Mutating a minibinder against a bacterial DUF4252 protein

A surface that mixes methionines and aromatic rings with charged and polar groups poses a problem for a binder: it has to cover the greasy parts without leaving the polar ones buried and unpaired. This site, on a DUF4252 domain-containing protein from Bacteroidota, spread such a mixture across strands, helices and a loop. All structures and changes in binding described here were predicted by computation, and none was measured.

Target sequence: MKPIILSIYFLLATTAFTFGQGKTASQTKTMIDLYFSRYSDEPKYEVNTMGEAMVKRTNEMGMWAHPSIARIMKQVKVYKYLNFNSSAQHSEEIVSQIDKAVNKGNLYKEYFRWELNDRTSSVVYTRGKENIVTEVVYFTISAKKIHVSCYVGDNIDLESIRSLVSNK

Starting minibinder, 63 residues: MKKKKELTEEEIKYLISLAKILKHQNGNNSEIALNRVAKFIRYDYPDLSDEYVKRVIQIIRSS

Modelled complex:
Amino acid sequence: MKPIILSIYFLLATTAFTFGQGKTASQTKTMIDLYFSRYSDEPKYEVNTMGEAMVKRTNEMGMWAHPSIARIMKQVKVYKYLNFNSSAQHSEEIVSQIDKAVNKGNLYKEYFRWELNDRTSSVVYTRGKENIVTEVVYFTISAKKIHVSCYVGDNIDLESIRSLVSNK
Amino acid sequence: MKKKKELTEEEIKYLISLAKILKHQNGNNSEIALNRVAKFIRYDYPDLSDEYVKRVIQIIRSS
């Protein structure tokens, strides 16, 4: 390949790796894509995606130190996370907006909710059909920060999800 | 088959994304993430020198 083509290929492959995995592996959008893109102007807004090739590679190399993460990542094709900063009042508004979107939709079910105190909480949502889970969302809210992790696969088993919520 | 002596800008951007994900999953601990990225680089690109890998890690750390 010519140098110009390689540069375009890398930009397209990085975009297509992130975006193409999103389009090819999942014509299905994650909760980040569906409910959180509206916050793209928030401070420190950061989205990162790990596509199927990278997930496979990191699993082969044993790169996940936390046992619960290592377990779920073996069943994952795409991992996507979002971080952004928000004020305490704005974070409460965002939580309310997400709760409303989940309750109105048919896509996600709340699996587990944990609260450390009145200012920090975590929610796990699942998405899928019949007894097959295809997306697990770990949503953590604190007074100043929003964290969202989406684990996307073909069949994420219940023990992986239980392990994720038990060992956090 | 040519032995790879350098990473492209695109490969480095890919490794920066990996480092951010690993940091996120390890309690925002940058040093754990960077150590894991160094392991990844040495595994996938075994012909890169240790000095060069250290320079790449410095770039990723400052990104």

Each variant was built on the best design so far and compared with it. Mutations always refer to the binder. The starting design could not be placed on the target with confidence, so its residues had no reliable contacts.

The first variant, E10K, reversed a charge in the binder's first helix. Predicted affinity was essentially unchanged, and the placement stayed uncertain. The mutation was not kept.

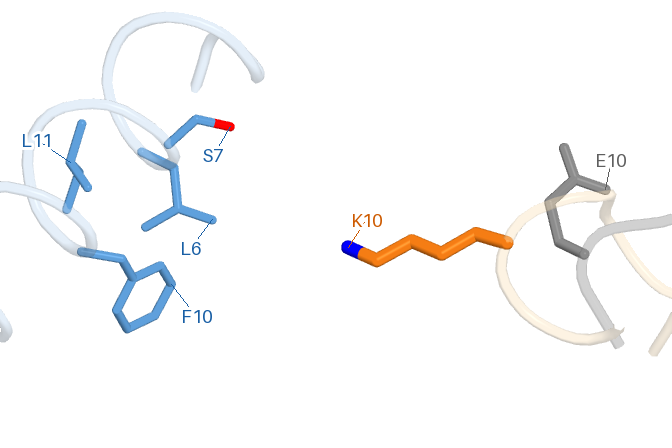
E10K near target L6, S7, F10 and L11, with the old side chain in gray, the new one in orange and target residues in blue. These views use one predicted model apiece and draw its polar contacts as dashes; the text follows the consensus of the predictions, so the two can differ.

I21N put a polar amide in place of a branched hydrocarbon in the same helix. This variant was predicted to bind more weakly and was dropped. It had no dependable pose either, so the idea that a useful nonpolar surface had been lost was only an inference.

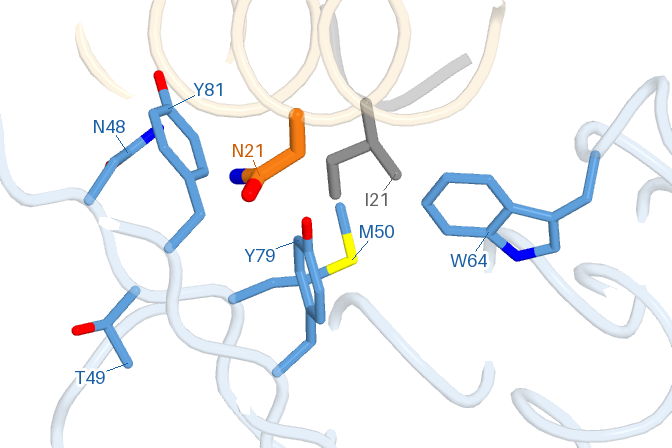
I21N with target N48, M50, W64, Y79 and Y81.

L18I moved a side-chain branch closer to the backbone of the first helix. It made no real difference to predicted binding or to the uncertain placement, and L18 stayed.

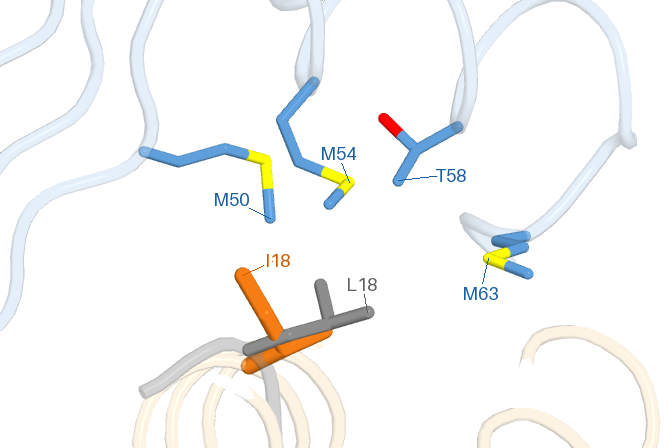
L18I with target M50, M54, T58 and M63.

E11N replaced an acid in the first helix with a shorter, neutral amide. Predicted affinity held about level. The asparagine formed no lasting contact with the target and was not adopted.

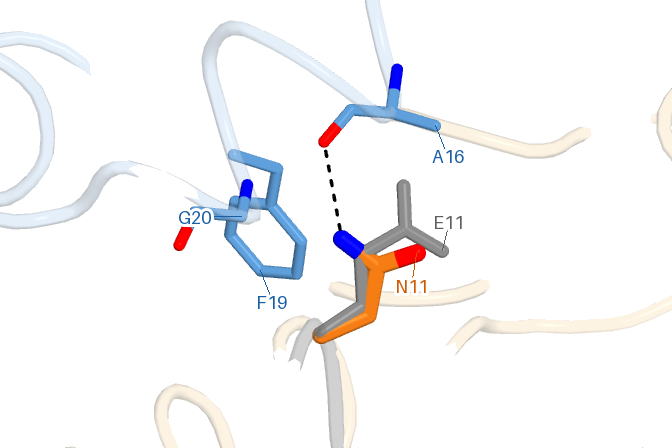
E11N with target A16, F19 and G20, the old binder overlaid on the new pose.

E10D kept the negative charge at position 10 on a shorter side chain. The variant was predicted to bind about as well as the start, still without a settled pose, and was set aside.

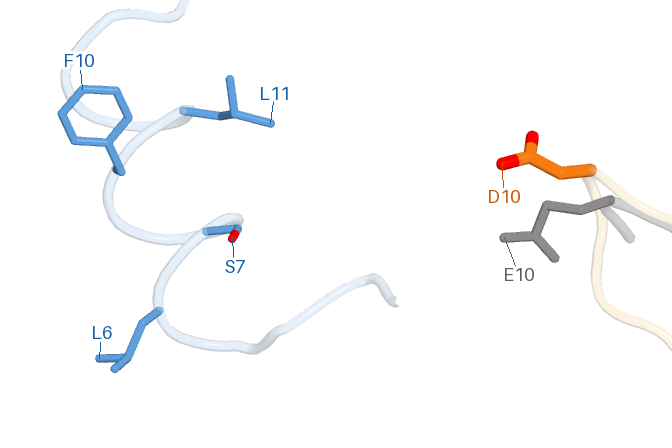
E10D with target L6, S7, F10 and L11.

K20V+I21L+N26V changed the first helix by swapping two polar residues for valine and an isoleucine for its isomer. Predicted affinity was lower, and no reliable pose emerged. The loss could not be assigned to any one mutation, but simply adding hydrophobic residues had not helped. All three were discarded.

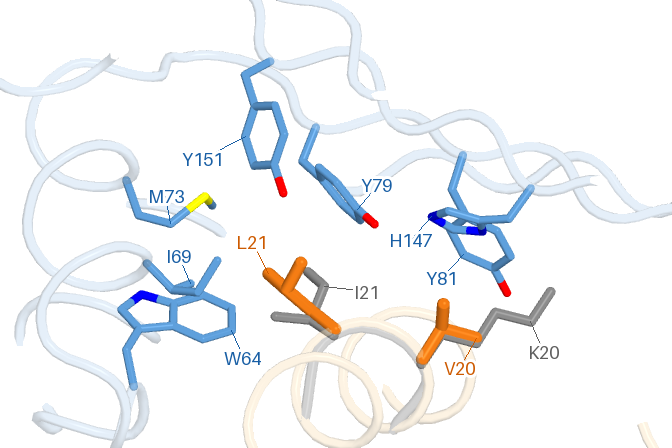
I21L and K20V with target W64, I69, Y79, Y81 and H147, the old binder overlaid on the new pose.

E10T replaced the glutamate with a small, uncharged alcohol. Neither predicted binding nor confidence in the placement moved appreciably, and E10 remained. Positive, negative and neutral side chains had now behaved alike here, suggesting that this position was not what limited the design.

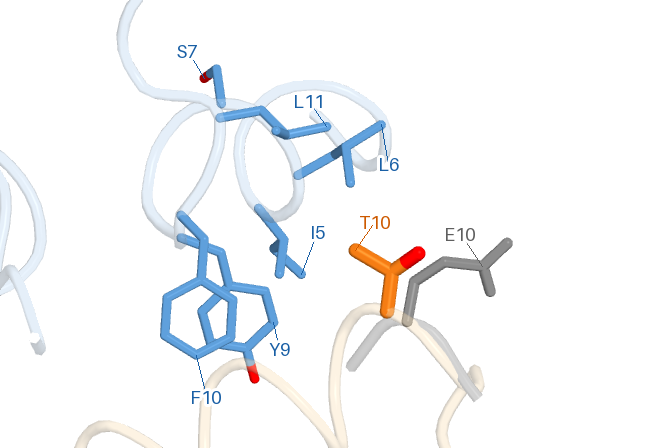
E10T with target I5, L6, S7, Y9, F10 and L11.

L22N exchanged a leucine in the first helix for a polar residue of similar size. The result was weaker predicted binding, so the leucine stayed. With the pose unresolved, contacts offered no explanation; asparagine is both less hydrophobic and a poorer helix former, and either could have mattered.

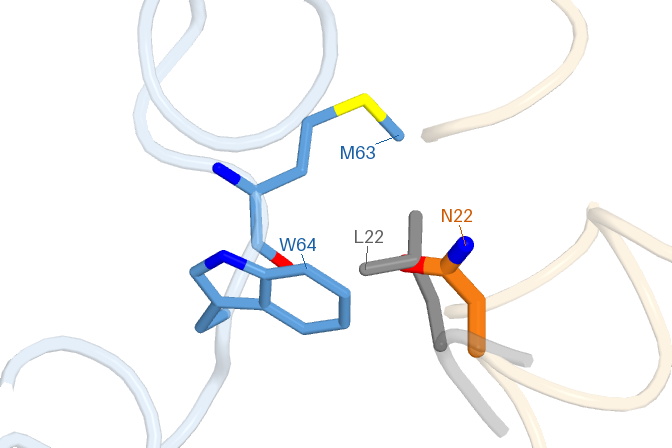
L22N with target M63 and W64.

K13R traded one positive side chain for another in the first helix. Predicted affinity was much the same, the binder still had no definite position, and the mutation was left behind.

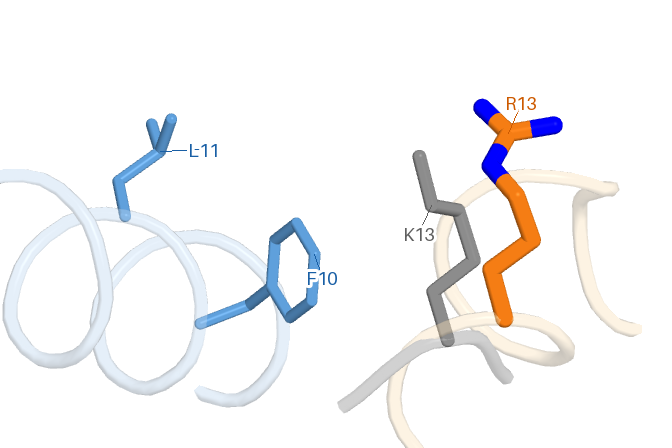
K13R with target F10 and L11.

Y43F removed the hydroxyl from a ring in the binder's second helix. This left predicted binding about where it was. The pose remained uncertain, and the tyrosine was retained.

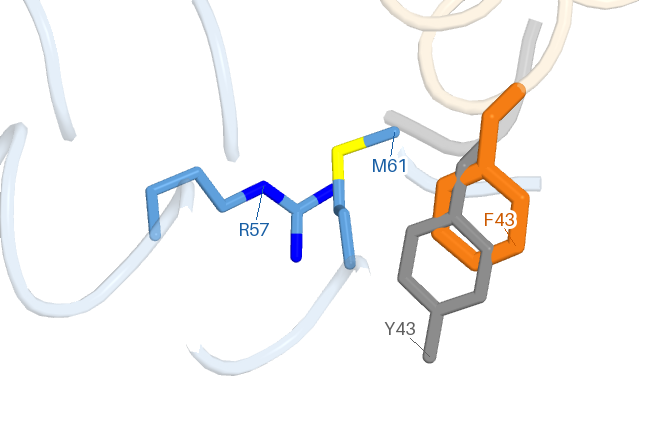
Y43F with target R57 and M61.

L18M offered a more flexible nonpolar side chain at position 18. Like isoleucine, it had little effect on predicted affinity and gave no trustworthy pose. The starting sequence was still the best design so far.

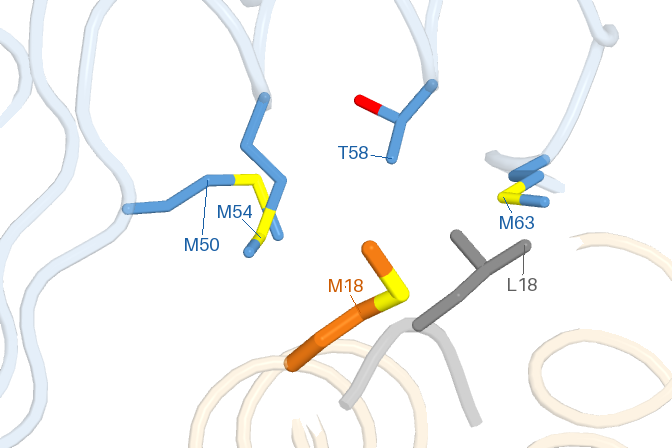
L18M with target M50, M54, T58 and M63.

Q25L replaced a polar amide in the first helix, as yet without an assignable partner, with a hydrocarbon. Predicted affinity was far higher, and the binder now took up a confident pose. L25 lay against target W64, I69 and Y79, from a loop, a helix and a strand respectively. Leucine probably anchored the helix in this nonpolar patch, where glutamine would have had to give up water for little return. The variant became the best design so far.

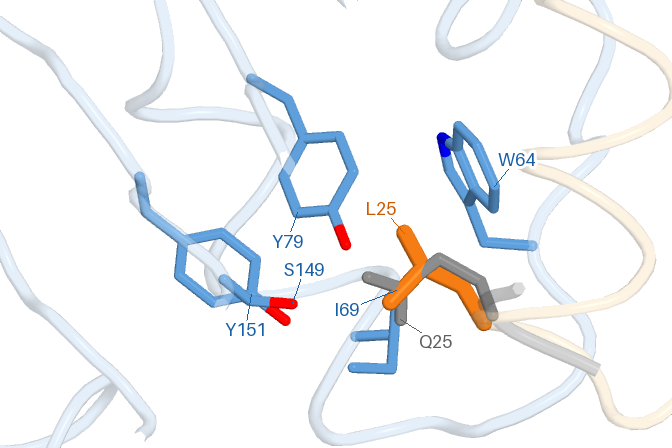
Q25L with target W64, I69, Y79, S149 and Y151.

K20R altered a first-helix lysine that, in this pose, formed a salt bridge with target E46 and rested against target N48. Predicted affinity hardly changed. Arginine made the same contacts, and binder Y14 also settled against target M54. Either long, positive side chain seemed able to serve the acid on this strand, and the mutation was not kept at this point.

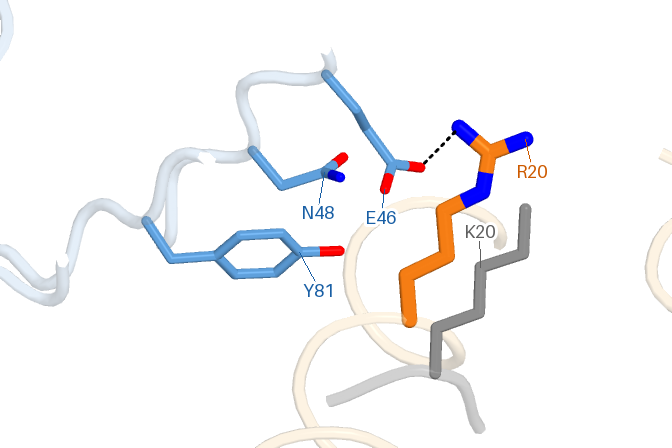
K20R with target E46, N48 and Y81.

F40Y added a hydroxyl to a second-helix ring that sat against target M54, R57, T58, M61 and M63. The variant was predicted to bind more tightly and became the best design so far. Y40 kept M54, R57 and T58 but no longer reached M61 or M63, while binder Y43 gained a hydrogen bond to target E60. The new hydroxyl had no evident hydrogen-bond partner on the target, so the benefit may have been indirect, perhaps a small shift in how the two helices met.

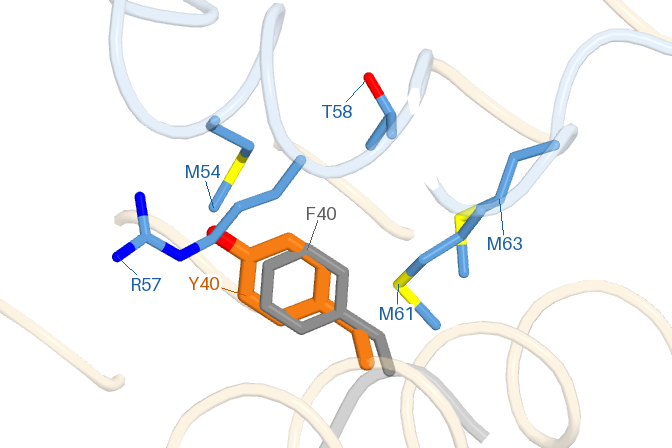
F40Y with target M54, R57, T58, M61 and M63.

Y14W+I21E+L25G changed three first-helix residues. Y14 only grazed target T49 and M54; I21 nestled among target N48, M50, W64, Y79 and Y81; and L25 covered target W64, I69 and Y79. Predicted affinity was far lower, and the variant was rejected. The confident pose disappeared. A charge in a largely nonpolar hollow and a glycine in place of the leucine anchor were both plausible causes, although their effects could not be separated from each other or from that of the tryptophan.

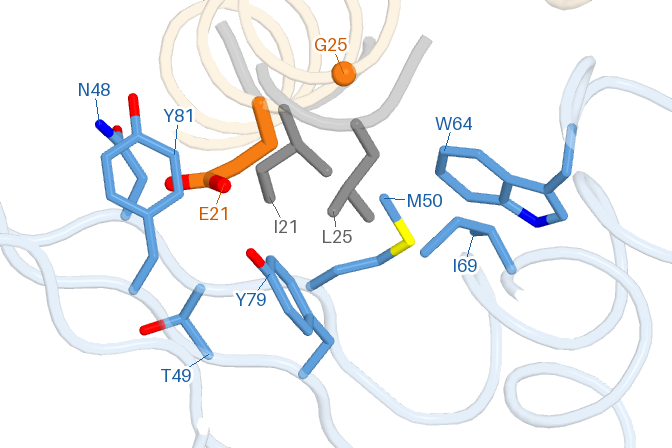
I21E and L25G with target N48, M50, W64, I69, Y79 and Y81, the variant overlaid on the earlier design's pose.

I21A, on its own, shortened the isoleucine that lay among target N48, M50, W64, Y79 and Y81. This design was predicted to bind more weakly and was not carried forward. Alanine reached only M50. Binder S17 stopped packing against target N48 and gained a backbone hydrogen bond with it, and the bond from binder Y43 to target E60 was lost. Since alanine suits a helix well, the likely cost was the space left empty beside the aromatic rings. Together with I21N, this suggested that position 21 needed both bulk and nonpolar character.

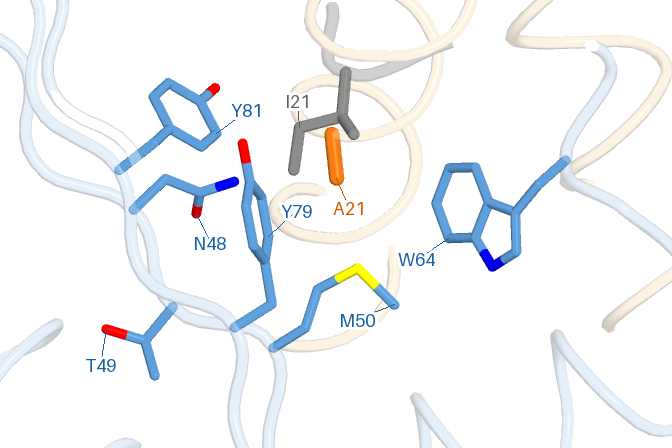
I21A with target N48, M50, W64, Y79 and Y81.

K20R+I32T+D44E combined a mutation in the first helix with two in the second. K20 lay along target E46 and N48 and paired with the E46 charge, I32 had no persistent contact with the target, and D44 leaned on target R57 in a salt bridge. Predicted affinity was higher, and all three mutations were kept. R20 preserved the E46 salt bridge and the N48 contact, T32 still did not engage the target, and E44 met R57 as the aspartate had. A backbone hydrogen bond between binder N26 and target H66 was lost. These contacts did not explain the gain. K20R alone had been neutral in an earlier background, and the other two were never isolated, so none could be given the credit.

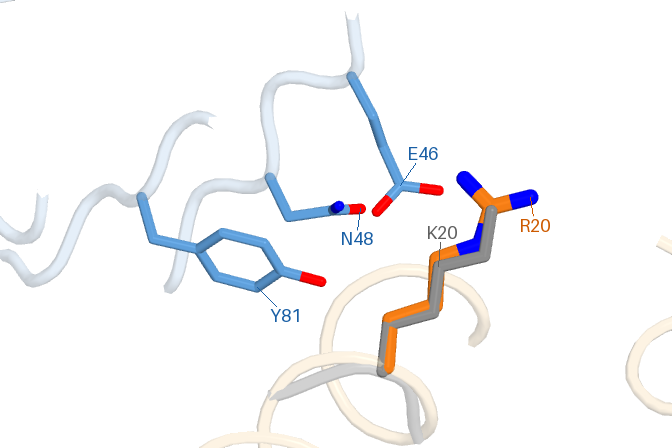
K20R with target E46, N48 and Y81.

The best design overall was K20R+Q25L+I32T+F40Y+D44E, which had a confident interface and was predicted to bind far more tightly than the start.

Final sequence: MKKKKELTEEEIKYLISLARILKHLNGNNSETALNRVAKYIRYEYPDLSDEYVKRVIQIIRSS

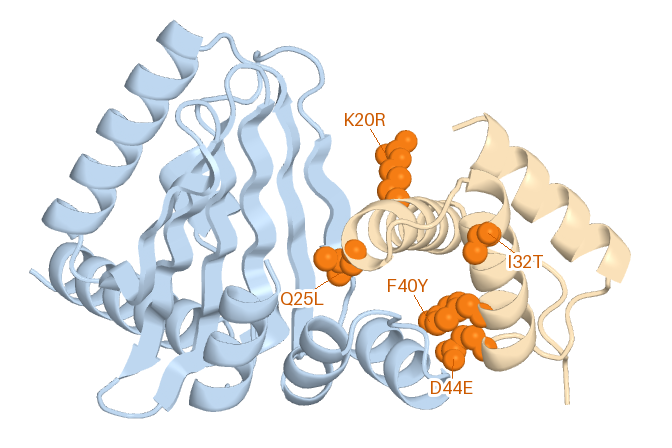
The whole final complex, with the target in pale blue, the binder in pale orange and the side chains that differ from the start as orange spheres.

The predictions favored, above all, sizeable aliphatic side chains on the binder's first helix: leucine at 25 against target W64, I69 and Y79, and isoleucine at 21 against target M50, W64, Y79 and Y81. L22 added cover on target W64, and L18 on target M54. On the second helix, tyrosine was preferred to phenylalanine at 40, over target M54, R57 and T58, with Y43 lying on target R57 and M61 and hydrogen bonding to target E60.

Around this core, the favored design matched charges, with a long positive residue at 20 for target E46 and an acid at 44 for target R57. It also held hydrogen bonds from S17 to target N48, H24 to target H147, N26 to the backbone of target M63 and A65, and R36 to the backbone of target M63, though none of these four residues was mutated alone. The predictions argued against small or polar residues at 21 and 25, and against asparagine at 22. Mutations at 10, 11 and 13 brought no predicted gain, but were tried only before the binder had a confident pose.